# A minibinder for a Pseudoxanthomonas repeat protein

An arginine surrounded by tryptophans and tyrosines marks the binding site on this target, a tetratricopeptide repeat protein from Pseudoxanthomonas. All structures here are computer models, and all binding effects are predicted from them, not measured.

Target sequence: MIQAALQKNPRNVSALVHRAHLYGEMGDRERELRDYDAALGASEPASPQRRHVHWSRGWSRYDQGDIEGALSDWAEAERLHGGRPAWVTYTRALAYWTVGDHATALHWYALAASGYPEWGTDEGMEQRIRYWSKPQQARMRALYAHWKAG

Starting binder, 91 residues: MLDVFSKEEIKEIIEEIKEELIKRGFNVKKVLGHMDEEEIEEIWNLILLEFIKEALEYLKDSGLSKEELKEEAIELVVEAIEEVFGVKEED

Computed backbone of the complex, before any changes:
């Protein structure tokens, strides 16, 4: 059937990215890395698909504690975007918060809230992170509370 | 195969796929919820286009009319998205 035929195409970037993410959640680092590498190879240079691969791998690396790798991937996704999308600010804030550099984290959170008002209110922040994983939500809530307290 | 359809027709196919997925309870924000909403739409369209390309390639030489190709591709993409991503509101 068609699902089997589509699964036979190993160059479907979106499917590779999603499977890499799932392998990462399962702790299968080897297959995760292979699928992200394959997704990069299948994506066109300077394409939104390649930006998506870097964005996804950045979150996977963040969740696994590779904060330097996450920042590197998110910087590449930013470069491929060509501007400064909102997630650049709050992913940097989250990354620096997670490694304990609270001053840098608060600097980036202030930029997020200044440029995107939803990040500056309880309701806005909660709505924005509502589909994040529970550990990610907990970390962002802690950062937000620290920023709000001043 | 993608060139069988105009740019406007491809956009229509994408929107029909989105509507059917929403009707079936699919929530793209569970897959892309870390992205800002503007980027979610861009990336979601690219994901759907990629699956449309694969569905149309699967259907090449099928003998289907252009309208039949559209209808079959939509069904195939909706099923593939559900199989690959498997994400629904109930998380």

That arginine is R128. The starting binder meets it and the nearby rings with a loop running from G33 to D36. The binder's second helix lies against target Y131, its third stretches from target W87 to N9, and its fourth rests near the target's N-terminus.

## 1. H34Y

With H34Y, the binder is predicted to hold the target less firmly. Binder H34 sits among target W55, W59 and W132, hydrogen-bonds to Q136 and makes backbone hydrogen bonds with Y90 and R128. The tyrosine keeps W55 and W59 but trades the other partners for target H21 and S56, while binder G33 and D36 also lose contacts. The larger ring may not fit the histidine's place. The starting binder remains the working design.

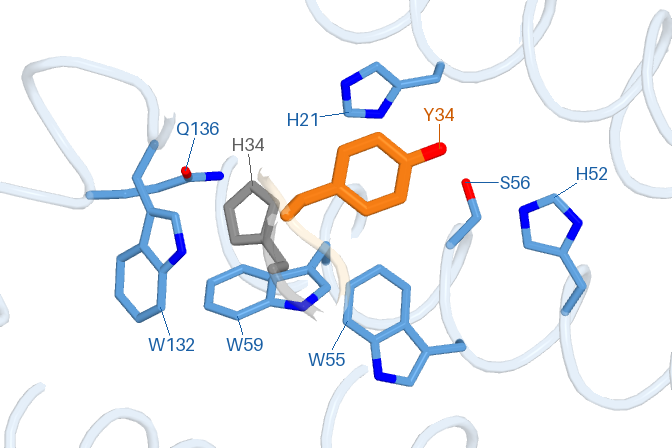
H34Y near target W55, W59, W132 and Q136, with the old side chain gray, the new one orange and target residues blue. In every panel, a dashed line is a polar contact in that particular model; the text goes by what most predictions agree on, which may be fewer bonds.

## 2. M35L, E54D, E83D

Next to the working design, the mutant with M35L, E54D and E83D is expected to bind better. In the binder's loop, L35 keeps target W55 and R128 but leaves H52. On the third helix, D54 retains target N9 and adds a hydrogen bond to N12. On the fourth, D83 no longer reaches target Q3. The added bond between carboxylate and amide could explain the gain, but no mutation is isolated. All three are carried forward.

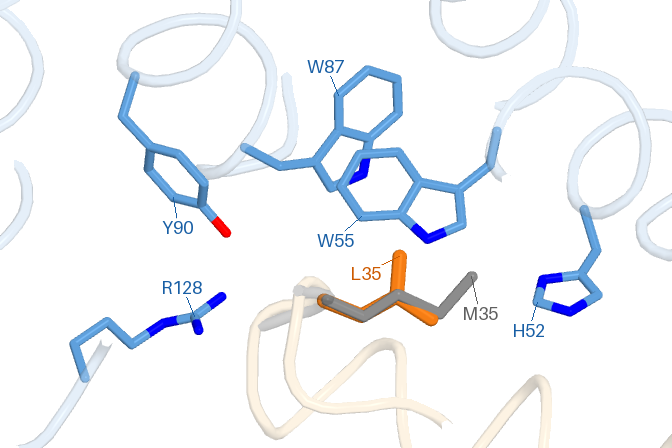
M35L with target H52, W55, W87 and R128.

## 3. F51W, D54P, D83S

Probably, F51W, D54P and D83S leave the modelled binder binding far less tightly. On the third helix, W51 exchanges target N12 for L6 and S14. P54 gives up the hydrogen bonds to target N9 and N12, and proline may also distort the helix. Binder position 83 has no lasting contact before or after. The set is dropped.

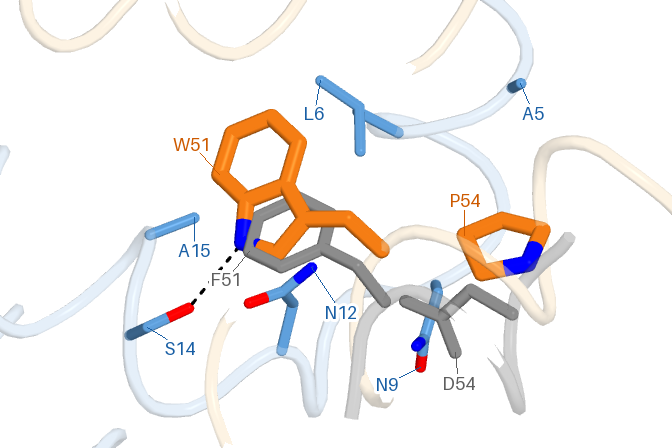
F51W and D54P with target L6, N9, N12 and S14.

## 4. N27G, E39R, F51R

Carrying N27G, E39R and F51R, the predicted complex appears far less stable than that of the working design. Beforehand, binder N27 hydrogen-bonds to target Y131, E39 engages target R51 and W87, and F51 lies against target N12. The mutant cannot be placed reliably, so its contacts are unknown. Repulsion between the new R39 and target R51 is only one possible cause. None of these mutations is kept.

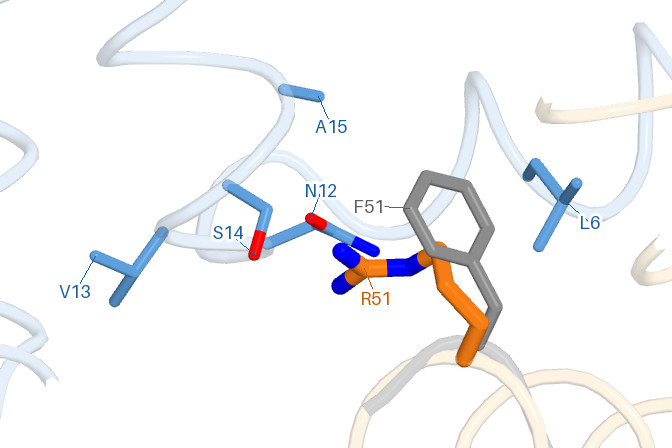
F51R, overlaid on the earlier design's pose, near target N12, V13 and S14.

## 5. I43Q

With I43Q, the binder is computed to hold the target more firmly. Both side chains rest on target H52 from the third helix, so the contact changes lie elsewhere. Binder L35 gains target W87, and E39 gains target P85 and a hydrogen bond to the A86 backbone. The loop meanwhile loses some backbone hydrogen bonds with target R128 and A86. Glutamine may suit this polar neighbourhood and let the helix settle differently. I43Q joins the working design.

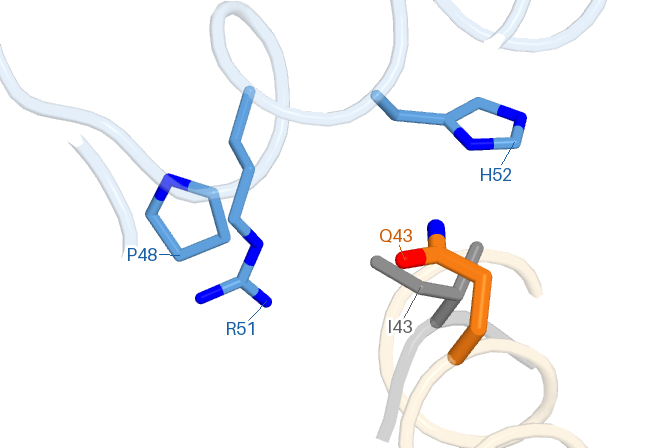
I43Q with target P48, R51 and H52.

## 6. E50Q

Next to the working design, the E50Q mutant is predicted to bind far worse. Binder E50, on the third helix, hydrogen-bonds to the backbone of target V13 and S14 and to the S14 side chain. Glutamine keeps only a contact with target N12. Backbone NH groups at the start of a helix favor a negative partner, which probably explains why a neutral residue of similar size cannot substitute. E50 stays.

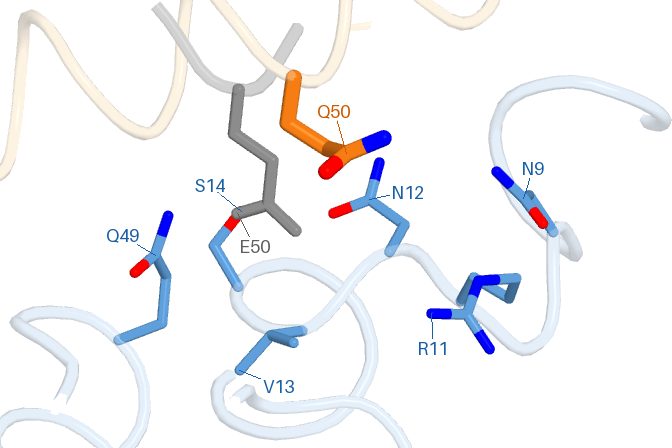
E50Q with target N12, V13 and S14.

## 7. L32F

L32F probably leaves the modelled binder binding less tightly. This second-helix position only grazes target H52 with either side chain. Binder K29 loses its contact with target Y131, while binder E42 gains a salt bridge to target R51. The ring may disturb the binder's own packing, but the direct contacts do not explain the result. Leucine is retained.

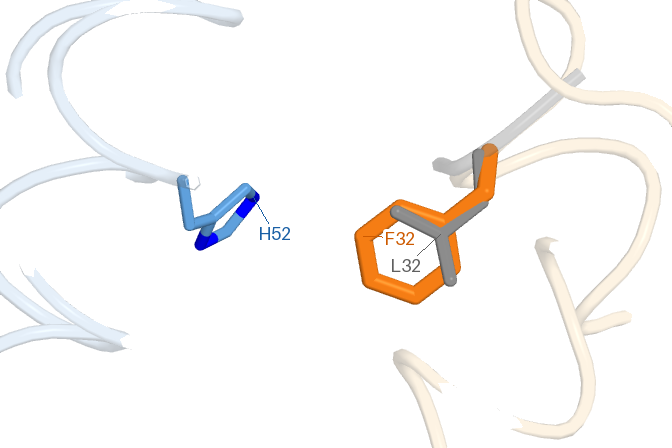
L32F beside target H52.

## 8. E37A

Carrying E37A, the computed complex appears about as stable as before. Binder E37, at the start of the third helix, only brushes target R130, and alanine finds no regular partner. Binder G33 and H34 recover backbone hydrogen bonds with target R128, to no clear benefit. The glutamate seems dispensable, but the working design is unchanged.

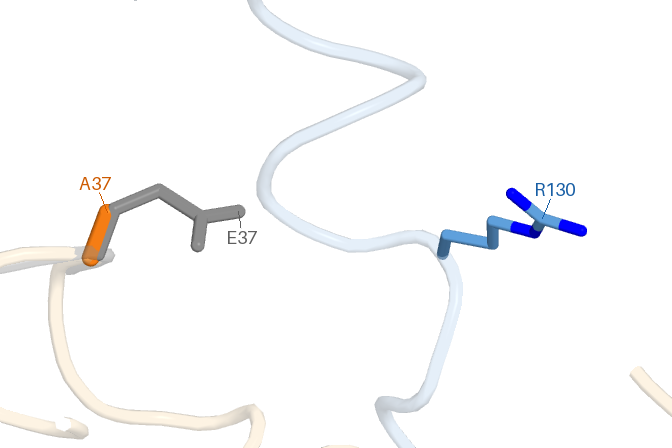
E37A beside target R130.

## 9. I47V

With I47V, the binder is expected to hold the target less firmly. Valine still meets target S14 from the third helix, but binder E39 loses its contact with target P85. Hydrogen bonds gained with target R128 and Q49 do not compensate. The smaller side chain may support the helix less snugly. I47 stays.

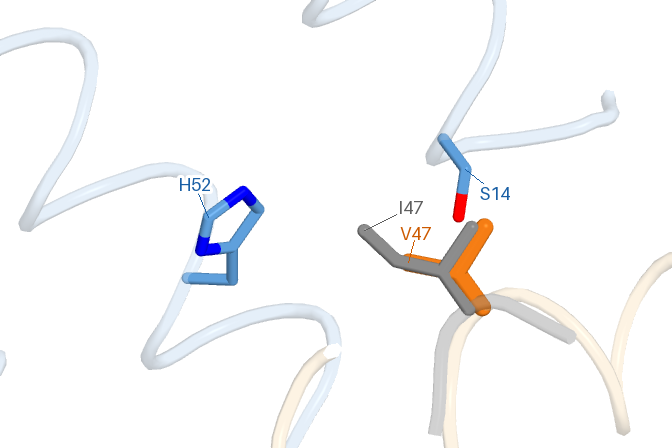
I47V with target S14 and H52.

## 10. D54L

Compared with the working design, the D54L mutant is predicted to bind far worse. Binder D54 hydrogen-bonds to target N9 and N12, which a leucine side chain cannot do. No dependable arrangement of the mutant complex emerges, so the cause is an inference: these asparagines appear to need a polar partner. The mutation is discarded.

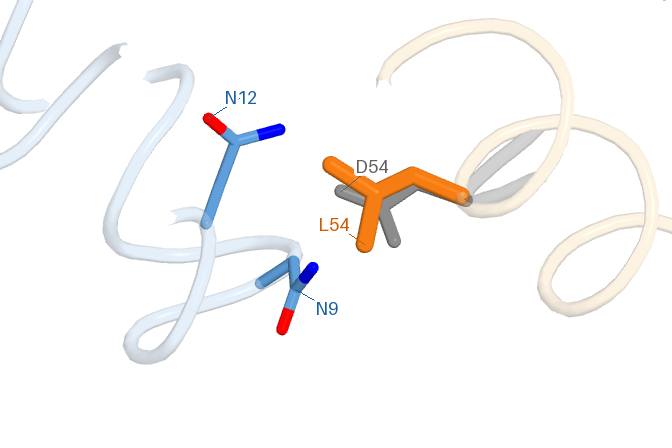
D54L, overlaid on the earlier design's pose, with target N9 and N12.

## 11. F85Y

Probably, F85Y leaves the modelled binder binding more tightly. Either ring lies against target H18 from the end of the fourth helix, and no new contact accounts for the gain. The hydroxyl may simply suit a partly exposed edge while the ring preserves the packing. F85Y enters the working design.

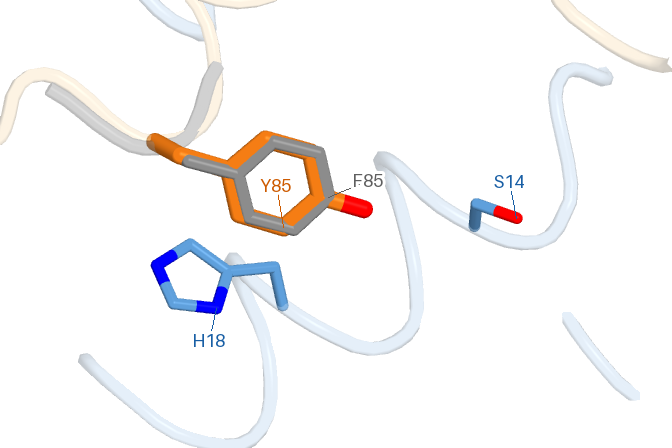
F85Y with target S14 and H18.

## 12. K29H, W44Y, K88Y

Carrying K29H, W44Y and K88Y, the predicted complex appears about as stable as that of the working design. Binder H29 leans on target Y131 as the lysine does, and positions 44 and 88 make no lasting target contact in either form. A salt bridge from binder E42 to target R51 brings no evident gain. The set is not carried forward.

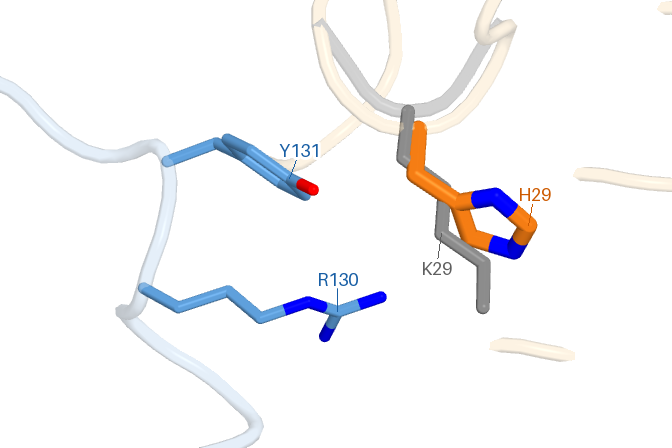
K29H with target R130 and Y131.

## 13. H34Y

With H34Y, now in the updated working design, the binder is predicted to hold the target far less firmly. This time tyrosine keeps the histidine's target partners: W55, W59, Y90, W132 and Q136. The losses fall elsewhere, between binder E39 and target A86 and W87, and between binder D83 and target M1. Together with mutant 1, this suggests that the larger ring is accommodated only at the expense of other contacts. H34 stays.

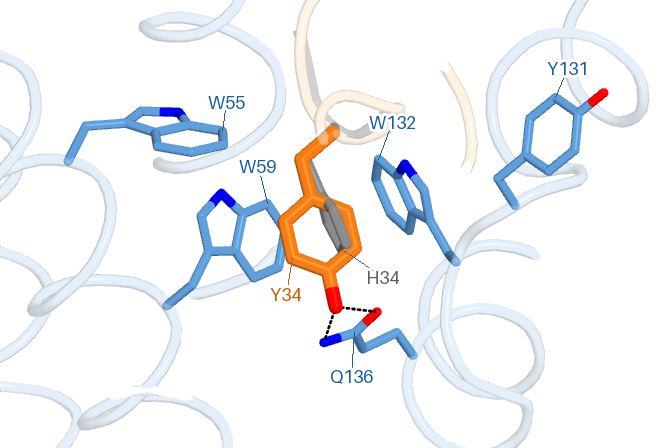
H34Y with target W55, W59, W132 and Q136.

## 14. N27T, F51H, L76M

Next to the working design, the mutant with N27T, F51H and L76M is computed to bind far worse. Binder T27 loses the hydrogen bond to target Y131, H51 only skims target N12 and S14, and M76 gives up a marginal contact with target K8. The binder shifts on the target, and its E39 loses hydrogen bonds to the backbone of A86 and W87. No single mutation can be blamed, and all are dropped.

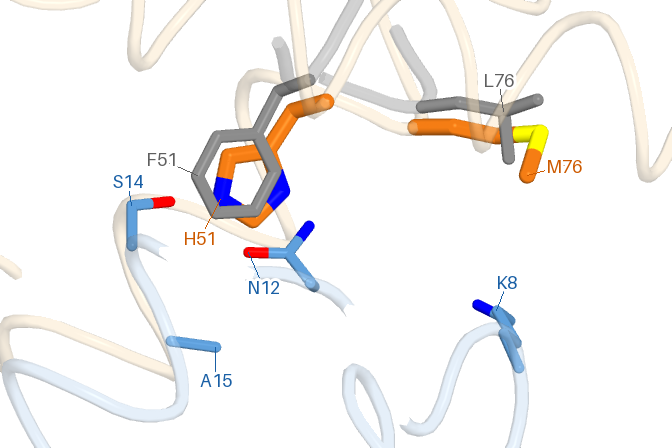
F51H and L76M with target K8, N12 and S14.

## 15. L35N, D36E, I47K

L35N, D36E and I47K probably leave the modelled binder binding less tightly. Binder N35 loses the leucine's packing against target W55 and W87, while E36 preserves the salt bridge to target R128. K47 adds a hydrogen bond to target H52, but binder E39 loses its bonds to the target backbone. Removing a hydrophobic side chain from the tryptophans is a plausible cause, though untested alone. The working design stands.

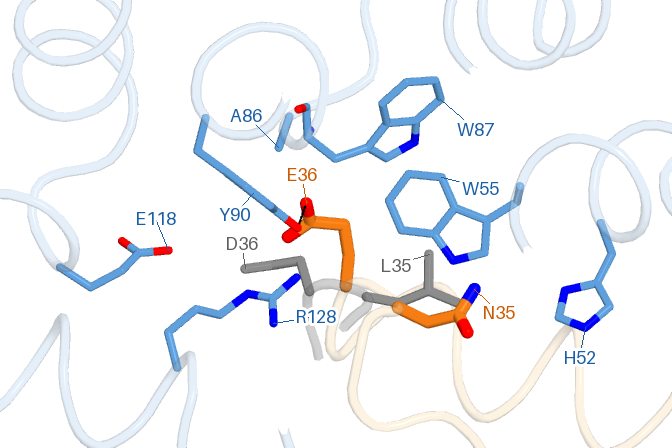
D36E and L35N with target W55, W87, Y90 and R128.

## 16. E39D, D83F, V84I

Carrying E39D, D83F and V84I, the predicted complex appears less stable. Binder D39 seems too short to hydrogen-bond to the backbone of target A86 and W87. In the working design, D83 by now hydrogen-bonds to target M1, I2 and A5, and V84 nestles against target I2, A15 and H18. Their replacements both lie against target Q7 instead. Either region could account for the loss, and the set is not kept.

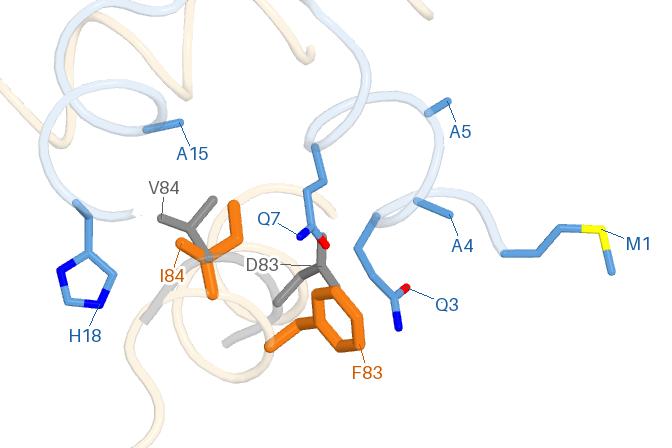
D83F and V84I with target M1, A5, Q7, A15 and H18.

## 17. D36N, F51I, Y85F

Next to the working design, the mutant with D36N, F51I and Y85F is expected to bind far worse. Binder N36 has a hydrogen bond in place of the salt bridge to target R128, and I51 scarcely reaches target N12. F85 still meets target H18 but reverses an earlier gain. Each may contribute, and none is adopted.

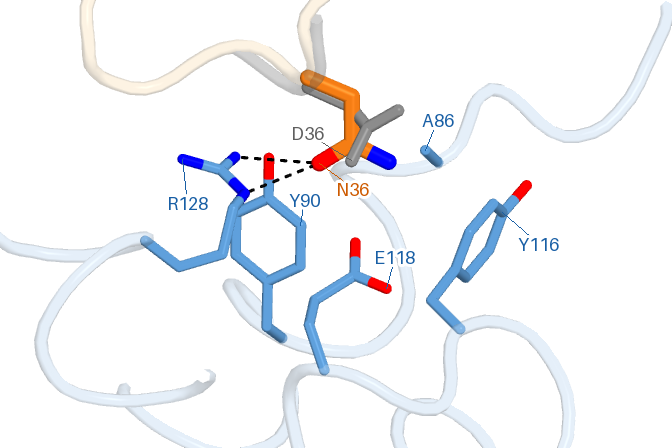
D36N with target A86, Y90, E118 and R128.

## The final design

The best design overall is mutant 11, which carries M35L, I43Q, E54D, E83D and F85Y. It is predicted to bind far better than the starting binder, with a confidently modelled interface.

Final sequence: MLDVFSKEEIKEIIEEIKEELIKRGFNVKKVLGHLDEEEIEEQWNLILLEFIKDALEYLKDSGLSKEELKEEAIELVVEAIEDVYGVKEED

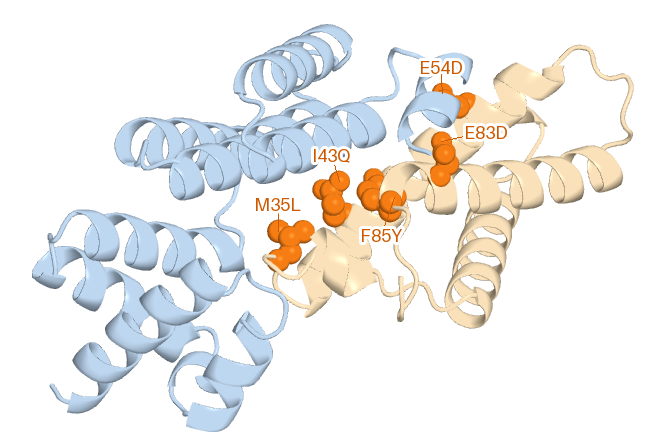
The final complex, with the target pale blue, the binder pale orange and side chains that differ from the start as orange spheres.

## What this target wants

The predictions favor acidic side chains facing the target stretch from N9 to S14: glutamate at binder position 50 for the backbone of V13 and S14, and aspartate at 54 for N9 and N12. They also favor histidine at 34, among target W55, W59 and W132. Single mutations further support glutamine at 43 beside target H52, isoleucine at 47 against S14, and tyrosine at 85 against H18.

Other preferences are less certain because they come from combined mutations. These are leucine at 35 for target W55 and W87, an acid at 36 for R128, glutamate at 39 for the backbone of A86 and W87, and phenylalanine at 51 for N12. Every mutant that replaces binder F51 is predicted to bind far worse, although none changes it alone.

The predictions argue against neutralizing binder E50, making position 54 hydrophobic, putting larger rings at 32 or 34, or trimming I47. Extra contacts are not enough in themselves: the salt bridge from binder E42 to target R51 reappears in several mutants, none with better predicted binding.